# Shaping a minibinder for an IclR family transcriptional regulator

Our target is an IclR family transcriptional regulator, with this sequence: MIHSVEKAFKLLNAVAAQGDWTGVRELARLTGINPATAQQLLKTMQKSGYLDFDENSRRYKIGISAVLLGNAVDLPDKIAEFAKPYIDEIFDEFNETTVAITMERGVVLSVYWRQSTKELSVAPPNRRIIPNPHVTASGLALLSYQSQEFLSNYISNHSDIKDKKEFLLILKDIKEKGYAEAINLNGSGVAAYGAPAFDASGKAVLSIGWSIPLTRFSDEIKSQIISRMLNSAKKINDTLKGI

Our starting minibinder has this sequence: MENSFRFKDGDKEIEFRFEEDDNGKVKKIRIHNFGGINSKKMQELQLKLLSSLKKDMTAEELFEKVEKFFEALEKEE

Modelled complex:
Amino acid sequence: MIHSVEKAFKLLNAVAAQGDWTGVRELARLTGINPATAQQLLKTMQKSGYLDFDENSRRYKIGISAVLLGNAVDLPDKIAEFAKPYIDEIFDEFNETTVAITMERGVVLSVYWRQSTKELSVAPPNRRIIPNPHVTASGLALLSYQSQEFLSNYISNHSDIKDKKEFLLILKDIKEKGYAEAINLNGSGVAAYGAPAFDASGKAVLSIGWSIPLTRFSDEIKSQIISRMLNSAKKINDTLKGI
Amino acid sequence: MENSFRFKDGDKEIEFRFEEDDNGKVKKIRIHNFGGINSKKMQELQLKLLSSLKKDMTAEELFEKVEKFFEALEKEE
């Protein structure tokens, strides 16, 4: 194991997750890396073009080399093509913002979405990486099927999760029900539902998310979306099992 | 083609994306609430926005209305 290489990737991923200009002290705090070490690694990645540096604010952002690296991988596009008919079916029924997310090596990505055409609607994701999946219904659905080892590490890296026992109970409930519910989570102003889908090995590889402004939310709509999402997840599971 | 504005104070942060029709009237609003606003207040804002859309509001009027709403949230904290 080359620890400096491992630390460099941790820092690079932290910058990507922030989605905007971020300082070395914040990045060091987020990764647990010594600030002096973080500064050296960030400078190296800036020299290689993977990070941009703003001299005035002394902050880092993802640089152009990362775009070129990302273009060499077409997996997110293939996942989006796979998810599209399932997202479209839900969207065509409800005309409420509907998304598909996936998890790759612990990073949660939005891969496809349909935006509501209604006068007032929930905004779709505005970036590929979902930095805090635990504050979304679709992200909670994915997290609920992760290993205890993964979840322990995840919780330790997200300080806004203040009660570990409560968080794990929420995930257990989601696992038992087969879907996640998030009503006005963190002041979101929406009712959101998420359902995981599994590959043949039983790994949660995809999650469908659906959200509606509270002003349109009702018990009737709740029943309809839960039924639809469970049915759509079953269809995805059957397809991924090779049937 | 879609315009937006963002309002932030402390842990309260909200973004509105909106579209205008051929007459310059706001017709669609997309809300991204980054957090910090309770559900009752968020529901009040949503109802106020829907009512305003039906009255053929301009983008400038939308900005002013949201700004005043957000200022009222600060005083109630």

All the structures and binding effects here are computed predictions, and none has been measured.

## The third strand, the loop and the first helix

We begin with the binder substitution I37F. In its presence, predicted binding to the target is diminished. I37 sits in a binder loop, where it only grazes the target's N184 and G187. With phenylalanine there, the binder has no reliable placement on the target. The ring may be too bulky for this loop, and we keep the starting design.

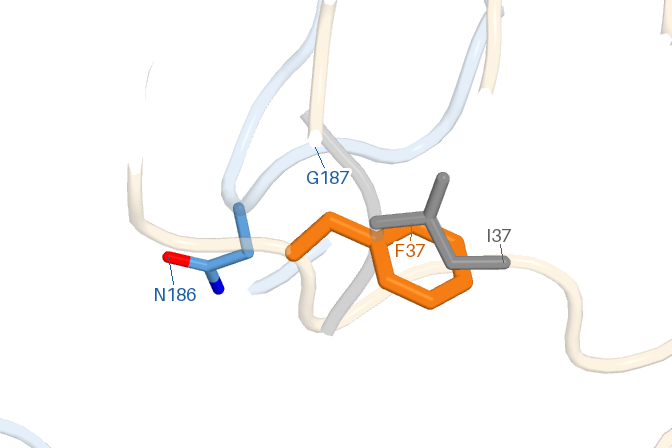
The binder's I37F beside the target's N186 and G187, with the old side chain gray, the new one orange and target residues blue. Throughout, dashed lines are the polar contacts of just the one model drawn; the text goes by what most predictions agree on, which may be fewer bonds.

With M42S, the binder is predicted to hold the target less firmly. M42, in the binder's first helix, rests against the target's G189. Glycine has no side chain, so a long, flexible methionine can lie close to its backbone. Serine probably cannot reach that far, and how this candidate sits on the target is uncertain.

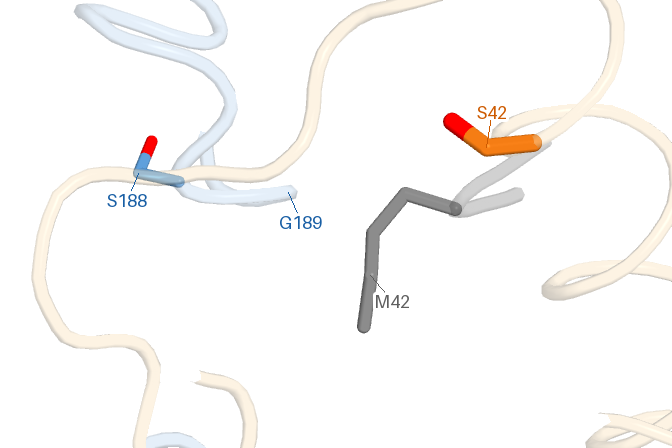
M42S, laid onto the earlier design's pose, with the target's S188 and G189.

Next comes I29F, and the predicted effect is a looser hold. I29 belongs to the binder's third strand. Its backbone hydrogen-bonds to the backbone of the target's E119 and S121, as in a β-sheet, while its side chain meets the target's L120. The candidate has no dependable bound structure, so we can only infer that a ring disturbs this pairing.

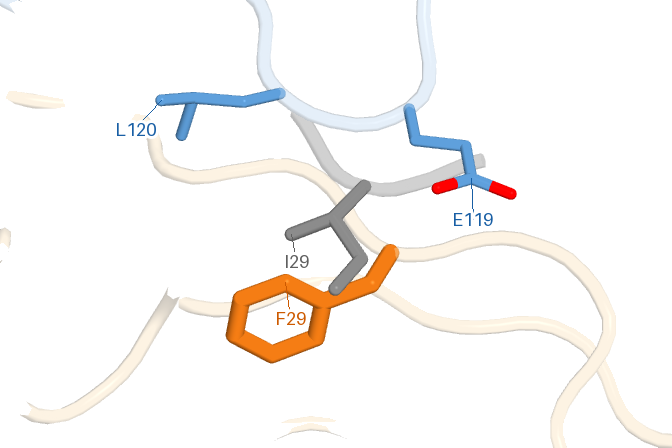
I29F beside the target's E119 and L120.

The F34M candidate is expected to bind far more strongly. F34, further along the same binder strand, makes no lasting contact with the target, whereas methionine settles against the target's S188. Perhaps a flexible chain fits where a rigid ring cannot.

Other contacts change too. The binder's R17 now lies against the target's A123, and its K28 hydrogen-bonds to the backbone of the target's T117. The binder's R30 trades hydrogen bonds with the target's S116, K118 and S121 for one with Q115. The benefit may therefore be spread along the interface. We carry F34M forward.

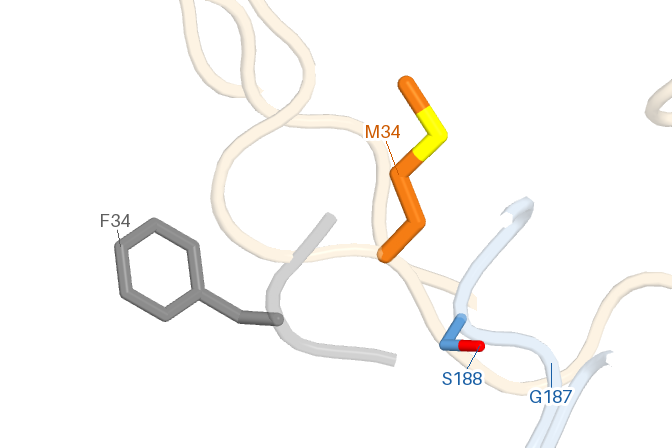
F34M beside the target's G187 and S188.

Carrying Q46F, the binder forms a weaker modelled interaction than the best design so far. From the binder's first helix, Q46 leans on the target's L120 and T215 and hydrogen-bonds to the target backbone at G189, L214 and T215. Phenylalanine cannot make those bonds, and it lies against the target's S188 and G189 instead.

The binder shifts as well. Its I14 and I37 gain contacts along the target's N186 to S188, while its R17 and K28 let go of the target's A123, P124 and T117. The new contacts apparently fail to repay the loss, so Q46 stays.

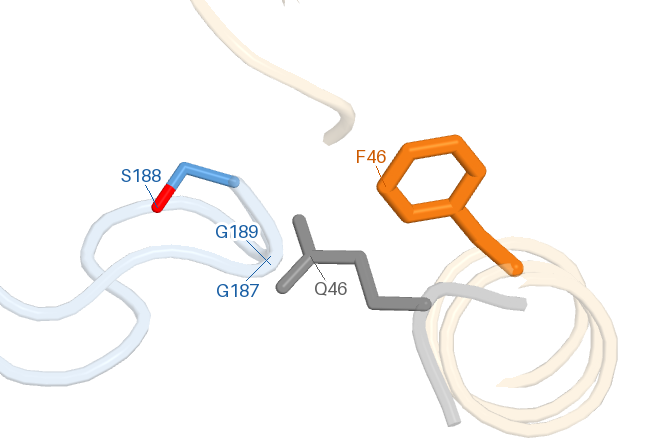
Q46F, with the old binder laid onto the new pose, near the target's G187, S188 and G189.

Back at position 34, predicted binding is enhanced in the presence of M34V. Valine touches the target's S188 just as methionine does, and a backbone hydrogen bond between the binder's G35 and the target's G187 actually disappears. The contacts do not explain the gain. One possibility is that valine, which favors β-strands, steadies this segment while also avoiding the bulk of phenylalanine. The V34 candidate becomes the best design so far.

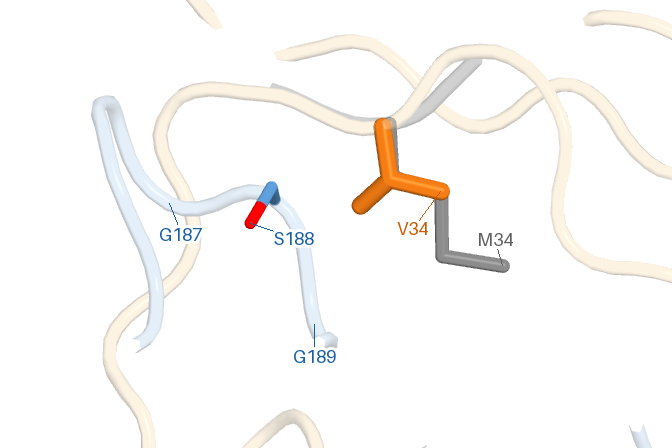
M34V beside the target's G187, S188 and G189.

## Where the loop enters the helix

With N38T, the binder is predicted to hold the target much less firmly. N38, the binder's loop residue just before the helix, only brushes the target's N184, yet with threonine no trustworthy complex emerges. So light a contact hardly accounts for that. Asparagine adopts backbone angles that are difficult for a β-branched residue, which may matter here.

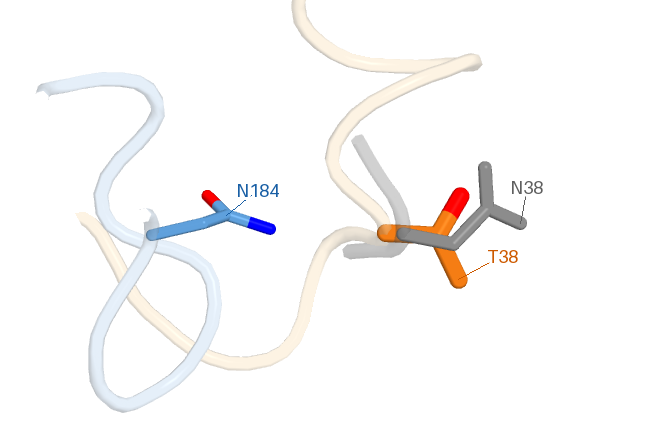
N38T beside the target's N184.

Now take Q43I, where the computed effect is a far looser hold. Q43, in the binder's helix, rests on the target's L214 and T215. Isoleucine keeps L214 and loses T215. This spot may need the reach or polarity of glutamine, even though a neighboring leucine might seem to invite a hydrophobic partner.

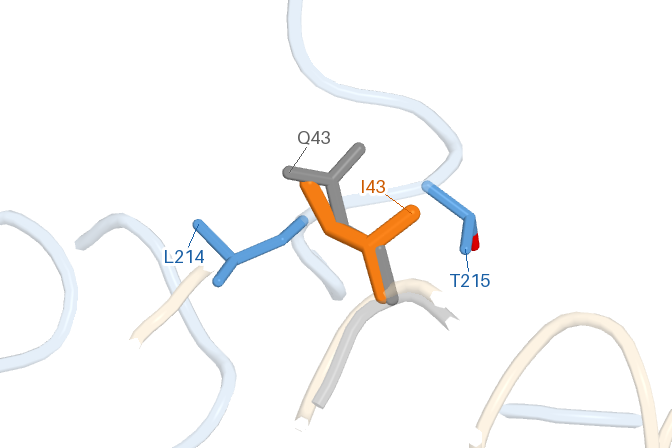
Q43I beside the target's L214 and T215.

The N38K candidate is expected to bind far less strongly. We again replace the binder's glancing contact with the target's N184, and again the docking becomes uncertain. Lysine is unbranched, so branching cannot explain both results. A specific role for asparagine in shaping the turn into the helix would fit both.

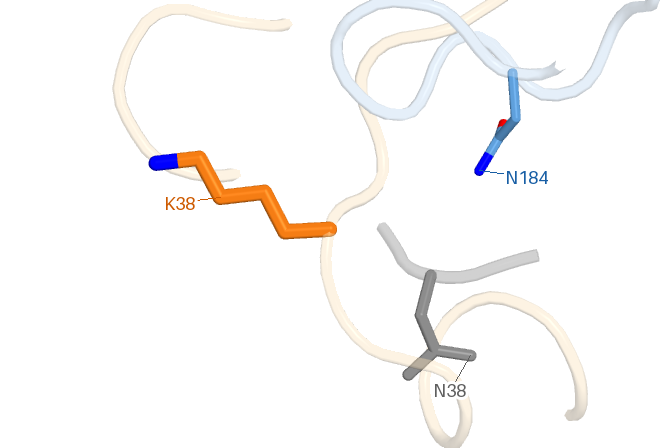
N38K, laid onto the earlier design's pose, with the target's N184.

Carrying K40E, the binder forms a much weaker predicted interaction than the best design so far. Neither residue at this helix position touches the target consistently. Elsewhere, though, the binder's R17, I31 and S39 lose their packing against the target's A123, L120 and N184, respectively. Reversing the charge may alter longer-range electrostatics, but no direct contact shows us the cause. We retain K40.

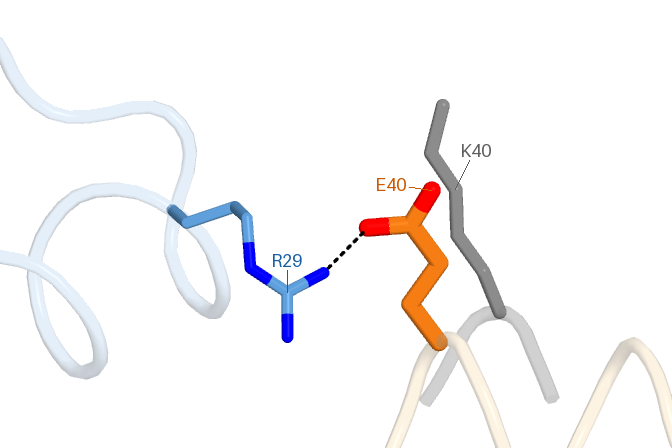
K40E, with the old binder laid onto the new pose, and the target's R29.

## The paired strands and their surroundings

In the presence of K28N, modelled binding is sharply diminished. K28, on the binder's third strand, hydrogen-bonds to the backbone of the target's T117. Asparagine can also donate a hydrogen bond, but it is shorter and uncharged and may not span the gap. That remains an inference, because this candidate's position on the target is unresolved.

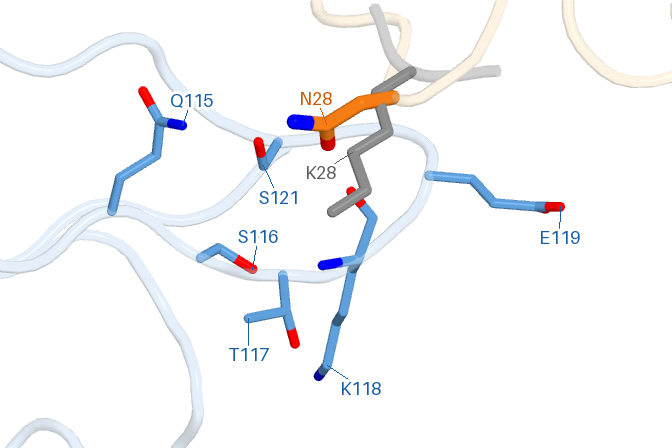
K28N, laid onto the earlier design's pose, with the target's Q115 through E119 and S121.

With I29S, we get a much less firm predicted hold. In principle, serine can make the same backbone bonds to the target's E119 and S121, but it offers little hydrophobic surface to the target's L120. No convincing bound arrangement appears, which suggests that the strand pairing needs support from the side chain.

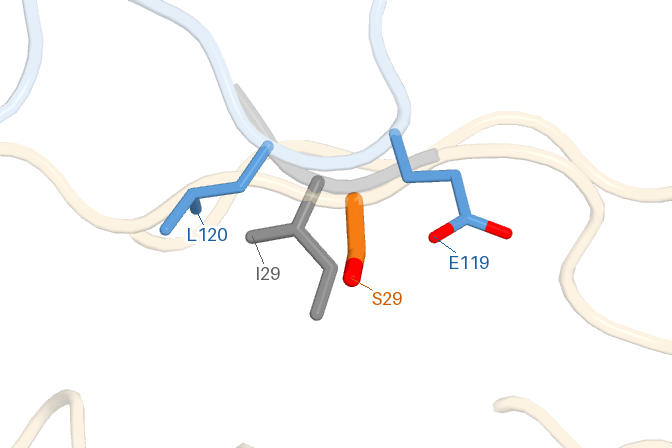
I29S, laid onto the earlier design's pose, with the target's E119 and L120.

Two residues along, the substitution is I31V, and the modelled hold is far looser. The binder's I31 nestles among the target's L120, V190 and P213, while its backbone pairs with the target's S121 and A123. Valine is just one carbon smaller, yet the binder can no longer be placed with confidence. That carbon plausibly fills out this hydrophobic cluster.

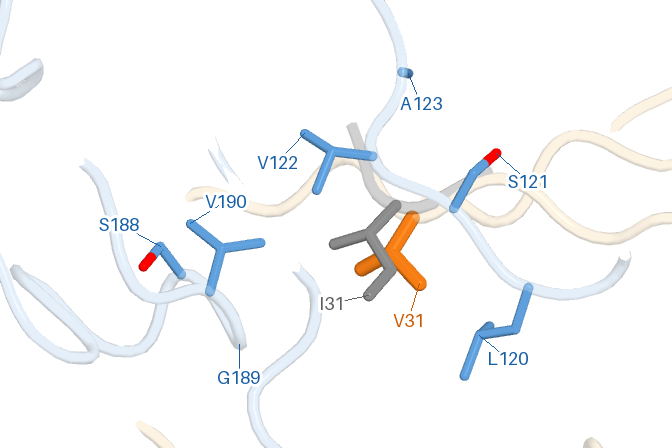
I31V with the target's L120 through A123 and S188 through V190.

The L49A candidate is predicted to bind far less strongly. L49, in the binder's first helix, has no persistent contact with the target, so lost contacts do not explain why alanine leaves the complex in doubt. Leucine may instead brace the binder's own fold, holding helix and strand in position to meet the target together.

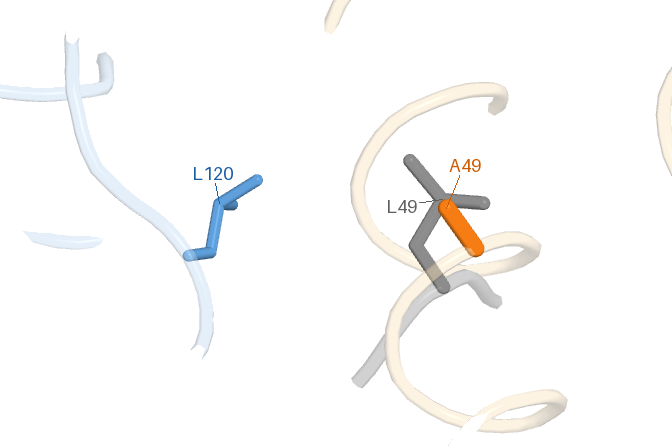
L49A with the target's L120.

Carrying I29L, the binder forms a far weaker computed interaction than the best design so far. Leucine keeps none of isoleucine's steady contacts with the target's E119, L120 and S121. The binder's R17 also loses its packing against the target's A123, and its L50 comes away from the target's L120. Leucine and isoleucine are isomers, so size and hydrophobicity seem insufficient. Together with the phenylalanine and serine results, this points to isoleucine's β-branched shape.

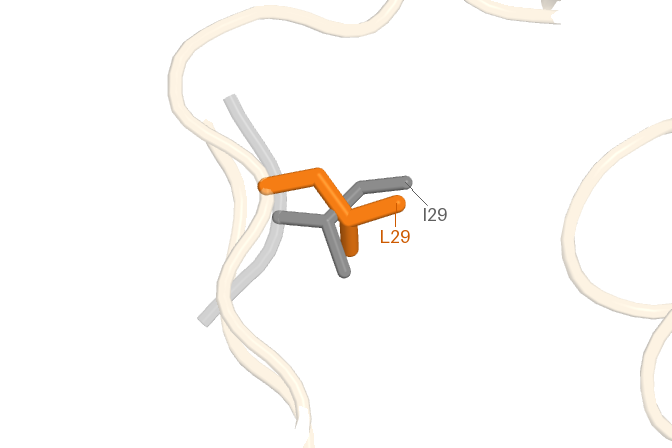
I29L, with the old binder laid onto the new pose and no target residue close enough to be drawn.

## The loop beside the target's N184

In the presence of N38F, predicted binding is greatly diminished. Where asparagine skims the target's N184, phenylalanine finds no stable contact. The binder's S39 moves from the target's N184 to G187, and its V34 loses the target's S188. Threonine, lysine and phenylalanine differ widely yet all fare poorly, which suggests that asparagine organizes the loop so its neighbors can reach the target.

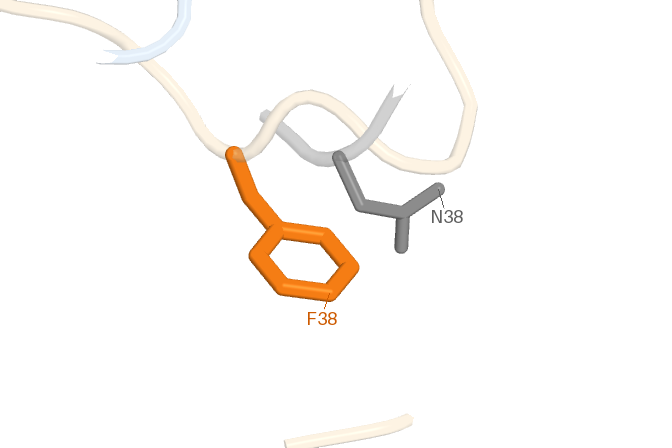
N38F, with the old binder laid onto the new pose and no target residue near enough to appear.

## The whole interface

The best design overall differs from the start only by F34V, reached by way of methionine. It is predicted to bind far more strongly than the starting design, and its interface is modelled with confidence.

Here is its sequence: MENSFRFKDGDKEIEFRFEEDDNGKVKKIRIHNVGGINSKKMQELQLKLLSSLKKDMTAEELFEKVEKFFEALEKEE

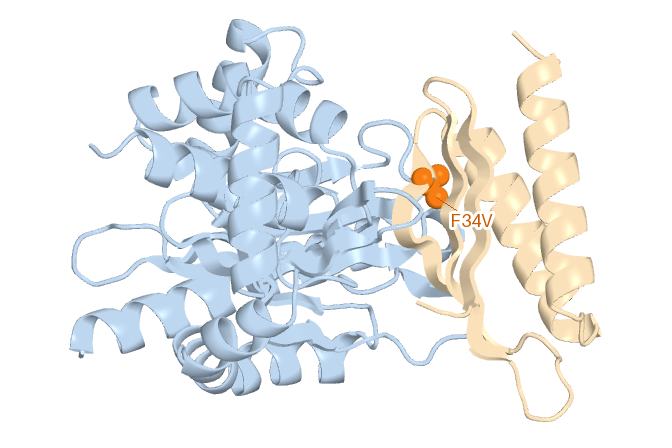
The whole final complex, with the target pale blue, the binder pale orange and the side chain introduced by F34V as orange spheres.

So what does this target want? The predictions favor a binder strand that pairs with the target backbone at E119, S121 and A123, with isoleucine at binder positions 29 and 31 against the target's L120. Alongside them, the binder's long, basic R17, K28 and R30 supply hydrogen bonds. At binder position 34, facing the target's S188, compact valine does best, followed by methionine and then phenylalanine.

In the binder's helix, the predictions favor methionine at 42 against the target's G189, glutamine at 43 against the target's L214 and T215, and glutamine at 46 to hydrogen-bond with the target backbone. They also favor keeping the binder's N38, K40 and L49, although these make little or no contact with the target.

They argue against phenylalanine at binder positions 29, 34, 37, 38 and 46, against shorter side chains at 28, 31, 42 and 49, and against reversing the charge at 40. Even a conservative replacement for either strand isoleucine comes at a large predicted cost.